Designing an antibody Fv against a TIGR03643 family protein

Target, a TIGR03643 family protein from Alphaproteobacteria: MPSQSRSLSEAQQSAVVEMALSDHVRFSQIEDQFGLGEKDVKALMRSRLKPGSYRAWRKRVRTFSDRRENYK

Starting Fv, numbered sequentially along each chain: VH: EVQLVESGGGLVQPGRSLRLSCTASGFTISLNFISWVRQAPGKGLEWVAEIYNKGGKVHTEYAESVKGRFTISRDDSKSIVYLQMNSLRTEDTALYYCTRSYVTILDSPDNFVLAMDVWGKGTTVTVSS VL: DIQMTQSPSSVSASVGDRVTITCRASQSIDIHLNWYQQKPGKAPKLLIYAADNLKSGVPSRFSGSGSGTDFTLTISSLQPEDFASYFCQQSFSLPTTFGGGTKVEME

Predicted starting complex, target first:
């Protein structure tokens, strides 16, 4: 493990998860707000969601990416 | 748009005080890692101080060269990070940048790399007799 | 404290040249290494984070490599806008520290 003593706060992690679960929030908005890129948001979601919930979330994200007009 | 704007720099005599401000827009400062980094004329970059949340509390970290003289703080409602600089010395002369860190998660939310992805233009502090 | 030794301190190069800059840490920092570009009168700009990840919007001619103590920034084909100073930074432990910089200038 690195000697890094800092951690992502529970409030920070919860806020990221809440935004990521919203079908109308883009990864770029999360990156702007928290300094986390798409792969880092996915890593956080994988760590915070049960496996089935994670897979369902990933499927929803892919579906909305393929049909951008349907975001609205 | 994510943006940081520093202000409050100036010319002061040794032993005096200044307070720098860093106004943030486009993100929530209490949910991010914010640092002050300085660059003396013709010199490299030196990290000065950092403010972040951990365990529901505000945490601050300081470079040894400024510990006891400088205080980093923030006003979340105004989205401003401050650097109070007391007992200024000529070696504190520098361009002071405010930065926000980009987070790369490695194997867990407690194991990550921080990189400074947003920088202000800086504010100049000159400490001279 | 972890010291970052950067070399060369300057390089003279022409447009189209391949430029390689190295950074060495005084102890292992795993992949906690970032690269920045700084043009005269401007703030630093993040290029590479976590050793080899290209920041969004940074041209693909920039690349990073390394882990542990030895790291390299490469510009595969130098462009006119790449004449600047480059800095590495370790973010493994506080105090986070920067290399002394490498100035890339026109030959």
């Amino acid at each position: 493990m690195p000697s890094q003593s800092r951690s992502l706060s529970e409030a920070q992690q919860s806020a990221v998860v809440e935004m990521a679960l919203s079908d109308h929030v883009r990864f770029s908005q999360i990156e702007d707000q928290f300094g986390l890129g798409e792969k880092d948001v996915k890593a956080l979601m994988r760590s915070r969601l049960k496996p089935g919930s994670y897979r369902a979330w990933r499927k929803r994200v892919r579906t909305f990416s393929d049909r951008r007009e349907n975001y609205k | 748009e994510v943006q940081l704007v520093e202000s409050g720099g100036g010319l002061v005599q040794p032993g005096r005080s200044l307070r720098l401000s860093c106004t943030a827009s486009g993100f929530t400062i209490s949910l991010n890692f914010i640092s002050w980094v300085r660059q003396a004329p013709g010199k490299g970059l030196e990290w000065v101080a950092e403010i972040y949340n951990k365990g529901g509390k505000v945490h601050t970290e300081y470079a040894e060269s400024v510990k006891g003289r400088f205080t980093i703080s923030r006003d979340d409602s105004k989205s401003i990070v401050y650097l109070q600089m007391n007992s200024l010395r000529t070696e504190d002369t520098a361009l002071y940048y405010c930065t926000r860190s980009y987070v790369t998660i490695l194997d867990s939310p407690d194991n990550f790399v921080l990189a400074m992805d947003v920088w202000g233009k800086g504010t100049t502090v000159t400490v001279s007799s | 404290d972890i010291q970052m030794t950067q070399s060369p301190s300057s390089v003279s190069a022409s447009v189209g040249d391949r430029v390689t800059i190295t950074c060495r840490a005084s102890q292992s920092i795993d992949i906690h290494l970032n690269w920045y570009q700084q043009k005269p009168g401007k703030a630093p700009k993040l290029l590479i984070y976590a050793a080899d990840n290209l920041k969004s919007g940074v041209p693909s001619r920039f690349s990073g490599s390394g882990s542990g103590t030895d790291f390299t920034l490469t510009i595969s084909s130098l462009q006119p806008e790449d004449f600047a100073s480059y800095f590495c930074q370790q973010s493994f432990s506080l105090p986070t520290t920067f290399g002394g910089g490498t100035k890339v200038e026109m030959e």

Every structure and binding outcome here was computed, not measured.

1. Heavy-chain Leu31Glu, Tyr102Leu, Asp110Lys and Asn111Val together decreased predicted affinity relative to the starting Fv. Neither antibody could be placed reliably on the target, so no contacts explained the difference. The starting sequence remained the current lead.

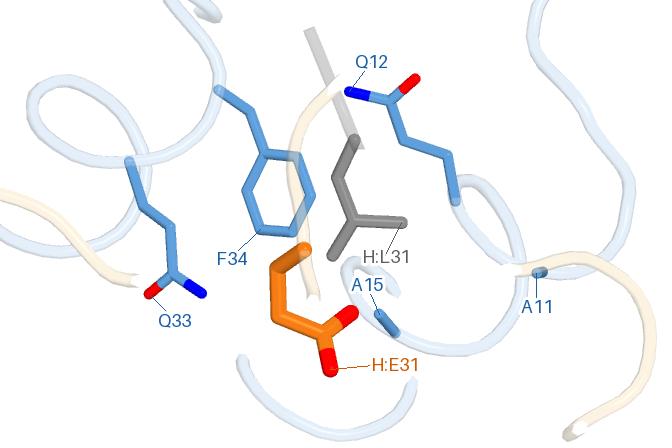
Heavy-chain Leu31Glu near target Ala11, Gln12 and Phe34, with the old side chain gray, the new one orange and target residues blue. Throughout, dashed lines are the polar contacts of just the one model drawn; only those that persist from model to model count as bonds in the text.

2. Heavy-chain Phe112Ile and light-chain Leu94Tyr made the modelled interaction far stronger. A defined binding mode emerged, with Ile112 in CDR-H3 resting against target Arg6 and Ser7, and Tyr94 in CDR-L3 also meeting Arg6. Isoleucine may have fitted this loop better than bulky phenylalanine, and aromatic rings often pair well with arginine, but neither replacement was tested alone. This design became the current lead.

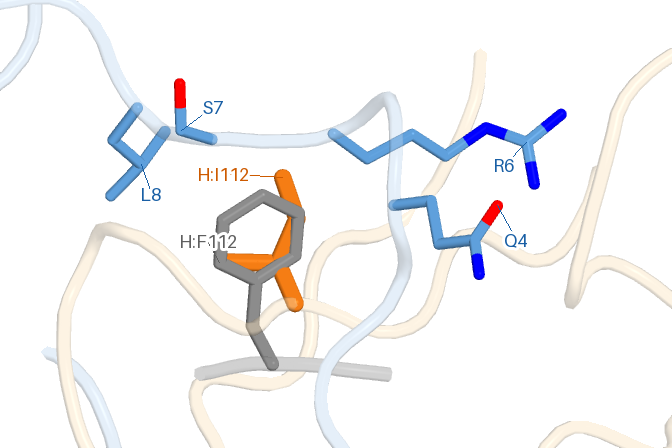
Heavy-chain Phe112Ile beside target Arg6, Ser7 and Leu8.

3. Heavy-chain Arg100Ser left predicted affinity essentially unchanged. The CDR-H3 arginine had hydrogen-bonded to the backbone of target Asp32, whereas serine made no consistent contact. Heavy-chain Asn32 also lost its packing against target Phe34. These contacts apparently contributed little overall at this stage, and the current lead kept its arginine.

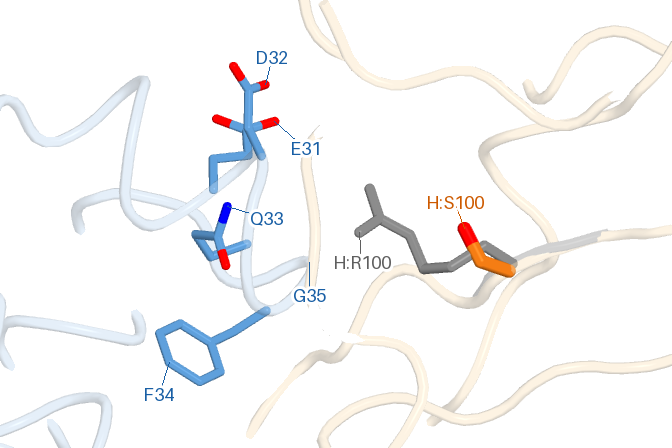
Heavy-chain Arg100Ser near target Glu31, Asp32 and Phe34.

4. Heavy-chain Asp110Ile was predicted to impair binding severely and was discarded. The aspartate in CDR-H3 had lain against target Ser7, but with isoleucine the complex became uncertain. A branched hydrophobic side chain may have suited that polar neighbour poorly, or disturbed the shape of CDR-H3.

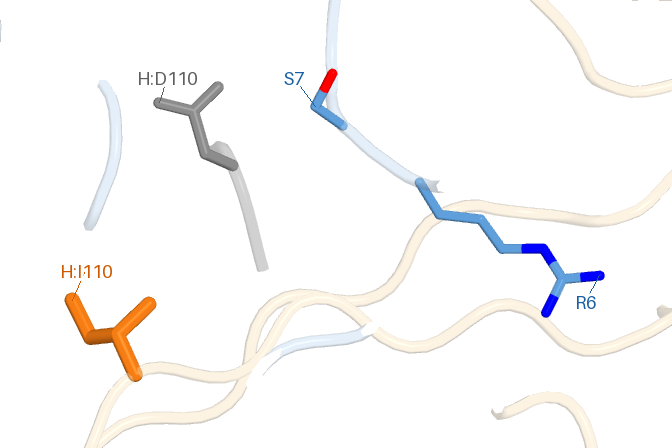
Heavy-chain Asp110Ile, overlaid on the earlier pose, with target Arg6 and Ser7.

5. With light-chain Ser91Ala and Tyr94Phe, the design was expected to be a much weaker binder than the current lead. Both CDR-L3 positions had engaged target Arg6, Ser91 through a backbone hydrogen bond and Tyr94 through packing. Each replacement removed a hydroxyl, and the variant had no dependable binding mode. This design could not show which loss mattered, and it was dropped.

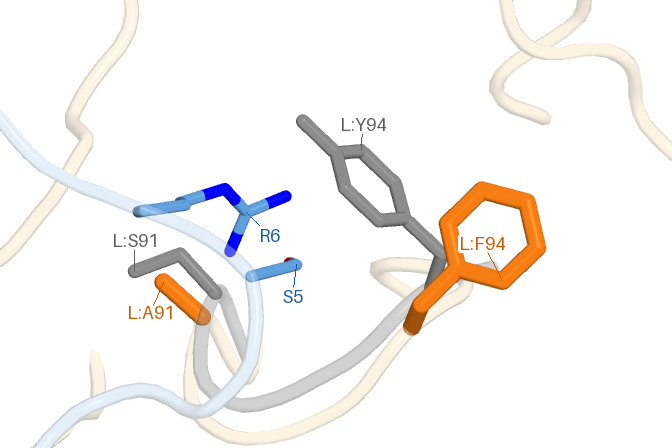
Light-chain Ser91Ala and Tyr94Phe, overlaid on the earlier pose, with target Ser5 and Arg6.

6. Heavy-chain Asp110Ala and Asn111His sharply decreased predicted affinity and were not kept. Asp110 had contacted target Ser7 while Asn111 only grazed Arg6, and the variant's placement was unclear. Both a small and a large nonpolar residue at position 110 had now accompanied losses, suggesting that aspartate's polarity or conformational preferences mattered, although the histidine could have contributed.

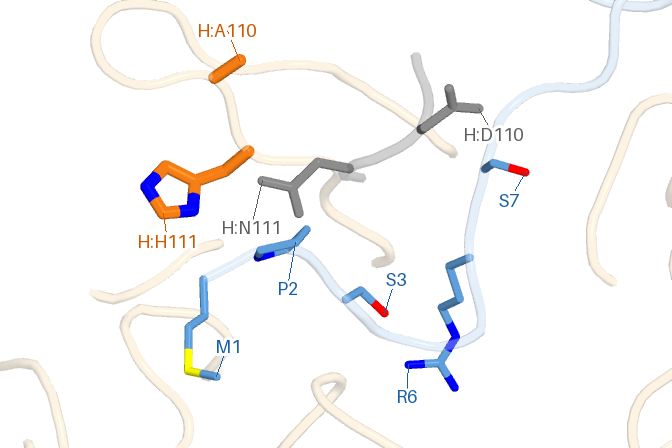
Heavy-chain Asp110Ala and Asn111His, overlaid on the earlier pose, with target Met1, Arg6 and Ser7.

7. Combining heavy-chain Phe27Met, Lys54Leu and Pro109Asn with light-chain His32Leu gave a design far inferior by the score. In the heavy chain, Phe27 had rested on target Gln33, Lys54 had brushed Ser7, and Pro109 had contacted Gln13 while sharing a backbone hydrogen bond with Leu8. Light-chain His32 had no regular partner. Losing the aromatic ring or proline's rigidity might explain why no reliable complex emerged. The current lead stood.

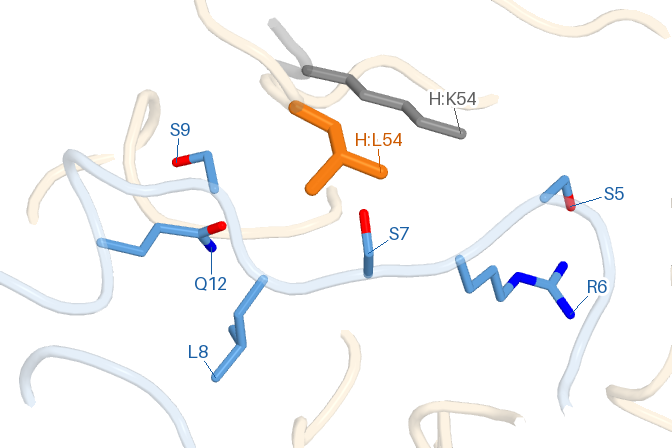
Heavy-chain Lys54Leu, overlaid on the earlier pose, with target Ser7, Ser9 and Gln12.

8. Heavy-chain Ser101Leu, Val103His and Leu114Gln, together with light-chain Thr96Trp, made the modelled interaction far weaker. Val103 had nestled against target Leu8 and Leu36 and paired its backbone with that of Gly35, while Leu114 had leaned on Arg6. Ser101 and Thr96 had only skimmed target Gly35 and Arg6, respectively. The variant could not be positioned with confidence, perhaps because it made two hydrophobic contacts polar and added bulk nearby. None of it was kept.

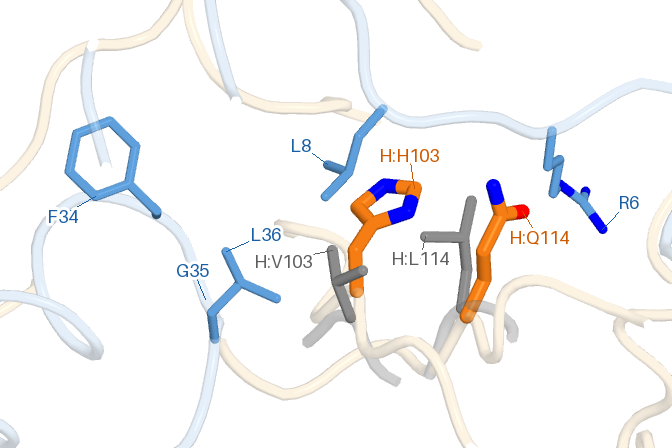
Heavy-chain Val103His and Leu114Gln, overlaid on the earlier pose, with target Arg6, Leu8 and Leu36.

9. Heavy-chain Pro109Lys alone caused a large decrease in predicted affinity and was rejected. Proline's backbone hydrogen bond with target Leu8 and its packing against Gln13 gave way to an uncertain complex. Proline restricts the backbone, so it plausibly held CDR-H3 in a shape that flexible, charged lysine could not maintain.

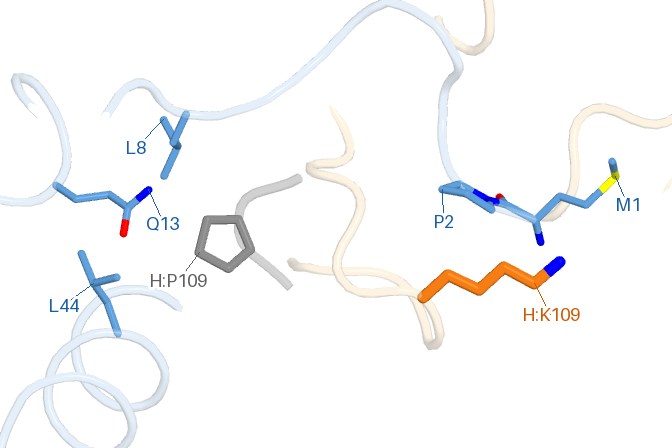
Heavy-chain Pro109Lys, overlaid on the earlier pose, with target Leu8, Gln13 and Leu44.

10. Heavy-chain Arg100Ser, Ile105Asn and Pro109Leu were predicted to impair binding greatly, so the current lead stayed. Ile105 had packed against target Leu8, Leu36 and Asp40, with a backbone hydrogen bond to Asp40. The variant's contacts could not be assigned reliably. Since Arg100Ser alone had been neutral, the likelier causes were a polar asparagine facing the target leucines, the loss of proline, or both.

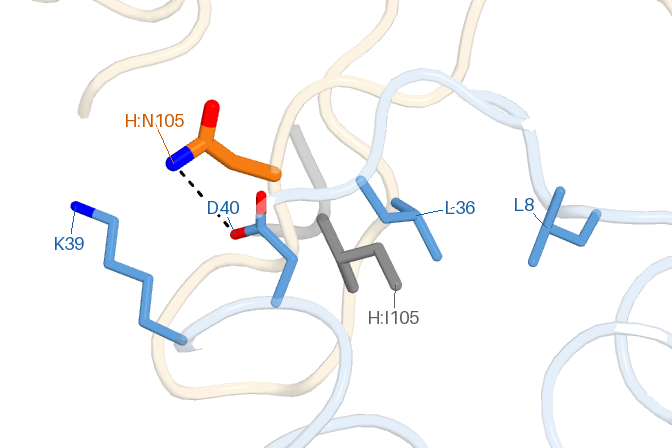
Heavy-chain Ile105Asn near target Leu8, Leu36 and Asp40.

11. The design with heavy-chain Arg100Lys and light-chain His32Leu and Lys55Asn was expected to be a far weaker binder and was set aside. Lys55 in CDR-L2 had formed a salt bridge with target Glu31, which neutral asparagine could not reproduce. That was a plausible cause, as Arg100's bond to target Asp32 had seemed dispensable and His32 lacked a stable contact. With three replacements and no trustworthy structure, the cause stayed open.

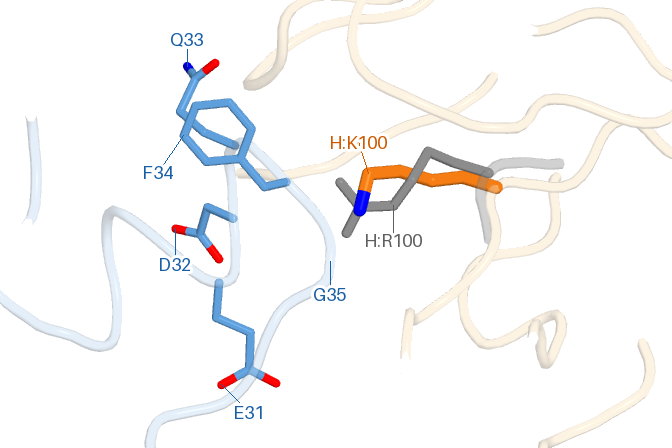
Heavy-chain Arg100Lys near target Glu31, Asp32 and Gln33.

12. Light-chain Asp30Leu, Ser91Ala and Phe92Ser increased predicted affinity, and all three entered the current lead. Position 30 in CDR-L1 had no lasting contact before or after. Ala91 kept the hydrogen bond to target Arg6, which used the backbone and needed no hydroxyl. Phe92 had grazed target Ser3 and Gln4, while Ser92 grazed only Gln4. These contacts did not explain the gain, but the tolerance of Ala91 cast suspicion on Tyr94Phe in design 5.

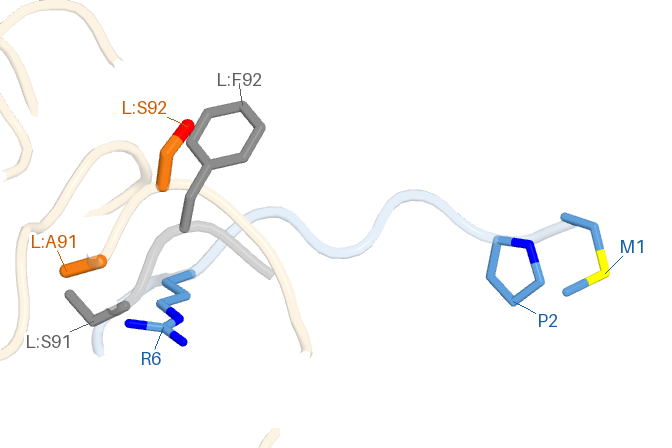
Light-chain Phe92Ser and Ser91Ala with target Met1, Pro2 and Arg6.

13. After heavy-chain Phe27Asn and light-chain Tyr94Thr, the modelled interaction got much weaker. In the current lead, Phe27 in CDR-H1 lay against target Gln33, and Tyr94 both packed against and hydrogen-bonded to target Arg6. The smaller polar residues probably could not replace those ring surfaces, and no clear binding mode remained. Both aromatics were retained.

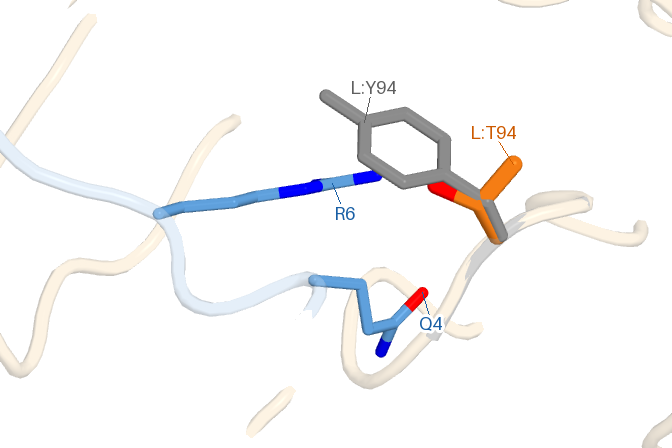
Light-chain Tyr94Thr, overlaid on the earlier pose, with target Gln4 and Arg6.

14. Heavy-chain Asp117Gly was predicted to improve binding and was carried forward. The CDR-H3 aspartate had sat near the likewise negative target Glu31, whereas glycine made no persistent contact, so relief of repulsion was a likely explanation. Elsewhere, heavy-chain Arg100 gained a hydrogen bond to the backbone of target Glu31, heavy-chain Ile105 reached target Leu44, and light-chain Ser92 hydrogen-bonded to target Ser3. Heavy-chain Tyr102 lost its packing against target Gly37.

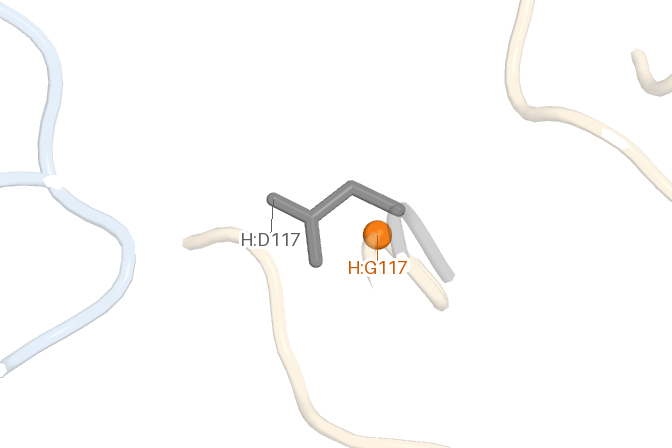
Heavy-chain Asp117Gly, with no target residue close enough to be drawn.

15. Heavy-chain Ser101Ala and Val113Leu plus light-chain His32Tyr and Ser92Tyr produced a design superior by the score, which became the current lead. Unlike the histidine, Tyr32 packed against target Pro2. Tyr92 traded serine's hydrogen bonds with target Ser3 for one to the backbone of Met1, and rested against Met1 and Pro2. Light-chain Asn53 also gained a hydrogen bond to target Lys39. In the heavy chain, position 101 still only brushed target Gly35 and position 113 stayed unengaged. Tyrosines covering the target's nonpolar N-terminal side chains offered the most plausible explanation, though neither was isolated.

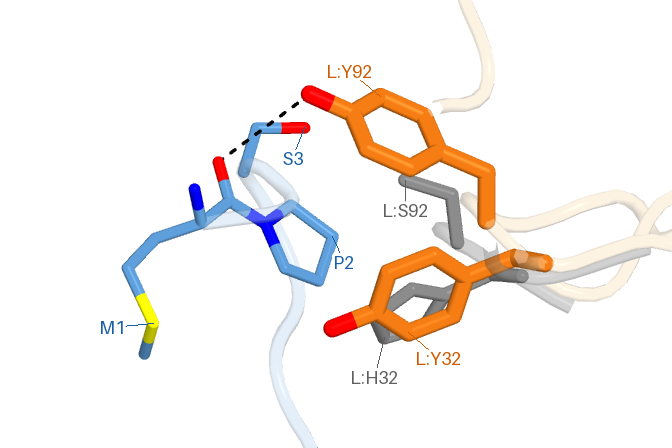
Light-chain Ser92Tyr and His32Tyr beside target Met1, Pro2 and Ser3.

16. With heavy-chain Leu31Val and Asn111Gly and light-chain Ser93Arg, predicted affinity decreased steeply, and the design was dropped. The shorter Val31 kept leucine's contacts with target Gln12 and Phe34 but no longer reached Ala11. Gly111 lost asparagine's packing against target Met1 and its backbone pairing with Arg6, and neighbouring heavy-chain Asp110 lost its contact with target Ser7. Position 93 stayed marginal, near target Ser3. Glycine may have loosened CDR-H3 while valine thinned the CDR-H1 packing.

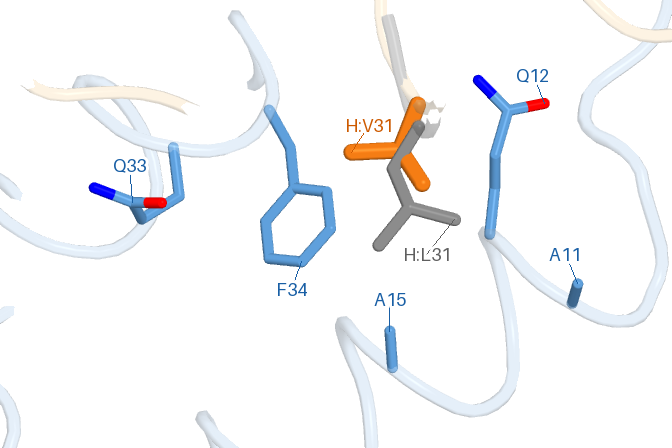
Heavy-chain Leu31Val near target Ala11, Gln12 and Phe34.

17. Heavy-chain Val103Ser, Asp110Tyr and Asn111Met with light-chain Tyr94Asn gave a design expected to be a much weaker binder than the current lead. Val103 had engaged target Gly35 and Leu36, Asp110 had met Ser7, Asn111 had contacted Met1 and Arg6, and Tyr94 had held Gln4 and Arg6. Changing size or polarity at all these sites probably removed too much support, and the complex became unreliable.

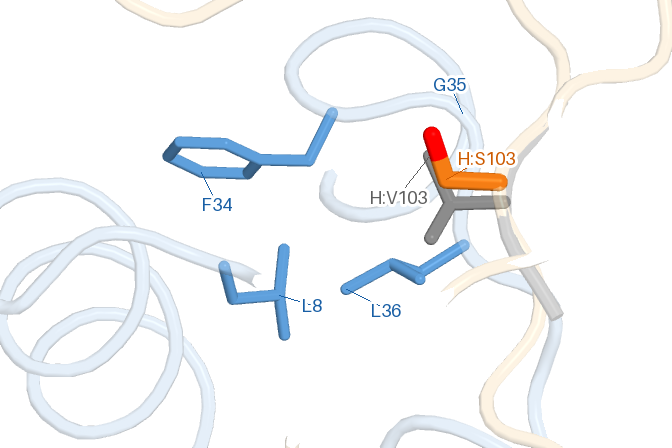
Heavy-chain Val103Ser near target Leu8, Gly35 and Leu36.

Design 15 was the best overall, with far higher predicted affinity than the start. It carried heavy-chain Ser101Ala, Phe112Ile, Val113Leu and Asp117Gly, and light-chain Asp30Leu, His32Tyr, Ser91Ala, Phe92Tyr (by way of serine) and Leu94Tyr.

Final sequence: VH: EVQLVESGGGLVQPGRSLRLSCTASGFTISLNFISWVRQAPGKGLEWVAEIYNKGGKVHTEYAESVKGRFTISRDDSKSIVYLQMNSLRTEDTALYYCTRAYVTILDSPDNILLAMGVWGKGTTVTVSS VL: DIQMTQSPSSVSASVGDRVTITCRASQSILIYLNWYQQKPGKAPKLLIYAADNLKSGVPSRFSGSGSGTDFTLTISSLQPEDFASYFCQQAYSYPTTFGGGTKVEME

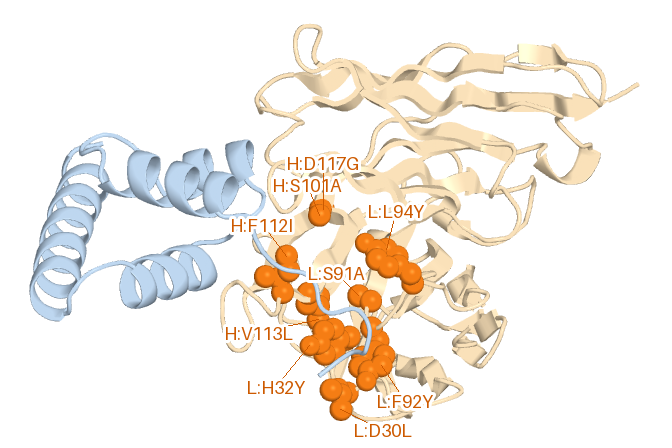
The final complex, with the target pale blue, the binder pale orange and side chains differing from the start as orange spheres.

For this target, the predictions favored an interface built around CDR-H3. Heavy-chain Val103, Ile105 and Ile112 supplied branched hydrophobic side chains that between them met target Leu8, Leu36 and Leu44. A rigid heavy-chain Pro109 followed by polar Asp110 and Asn111 suited the target's Arg6 to Leu8 stretch, where backbone paired with backbone. In CDR-H1, the favored designs kept aromatic Phe27 against target Gln33, and the full reach of Leu31 across target Ala11, Gln12 and Phe34.

On the light chain, the models favored tyrosines at 32 and 92 over target Met1 and Pro2, and another at 94 for both packing and hydrogen bonding to target Arg6. Charges were complementary, with heavy-chain Glu50 facing target Arg6, light-chain Lys55 facing target Glu31, and neutral glycine at heavy-chain 117.

The predictions argued most directly against an acidic residue near target Glu31, against replacing heavy-chain Pro109, and against a hydrophobic residue at heavy-chain 110. Less directly, because the evidence came from combined replacements, they disfavored polar side chains against the target's leucines, glycine at heavy-chain 111, and the loss of light-chain Tyr94.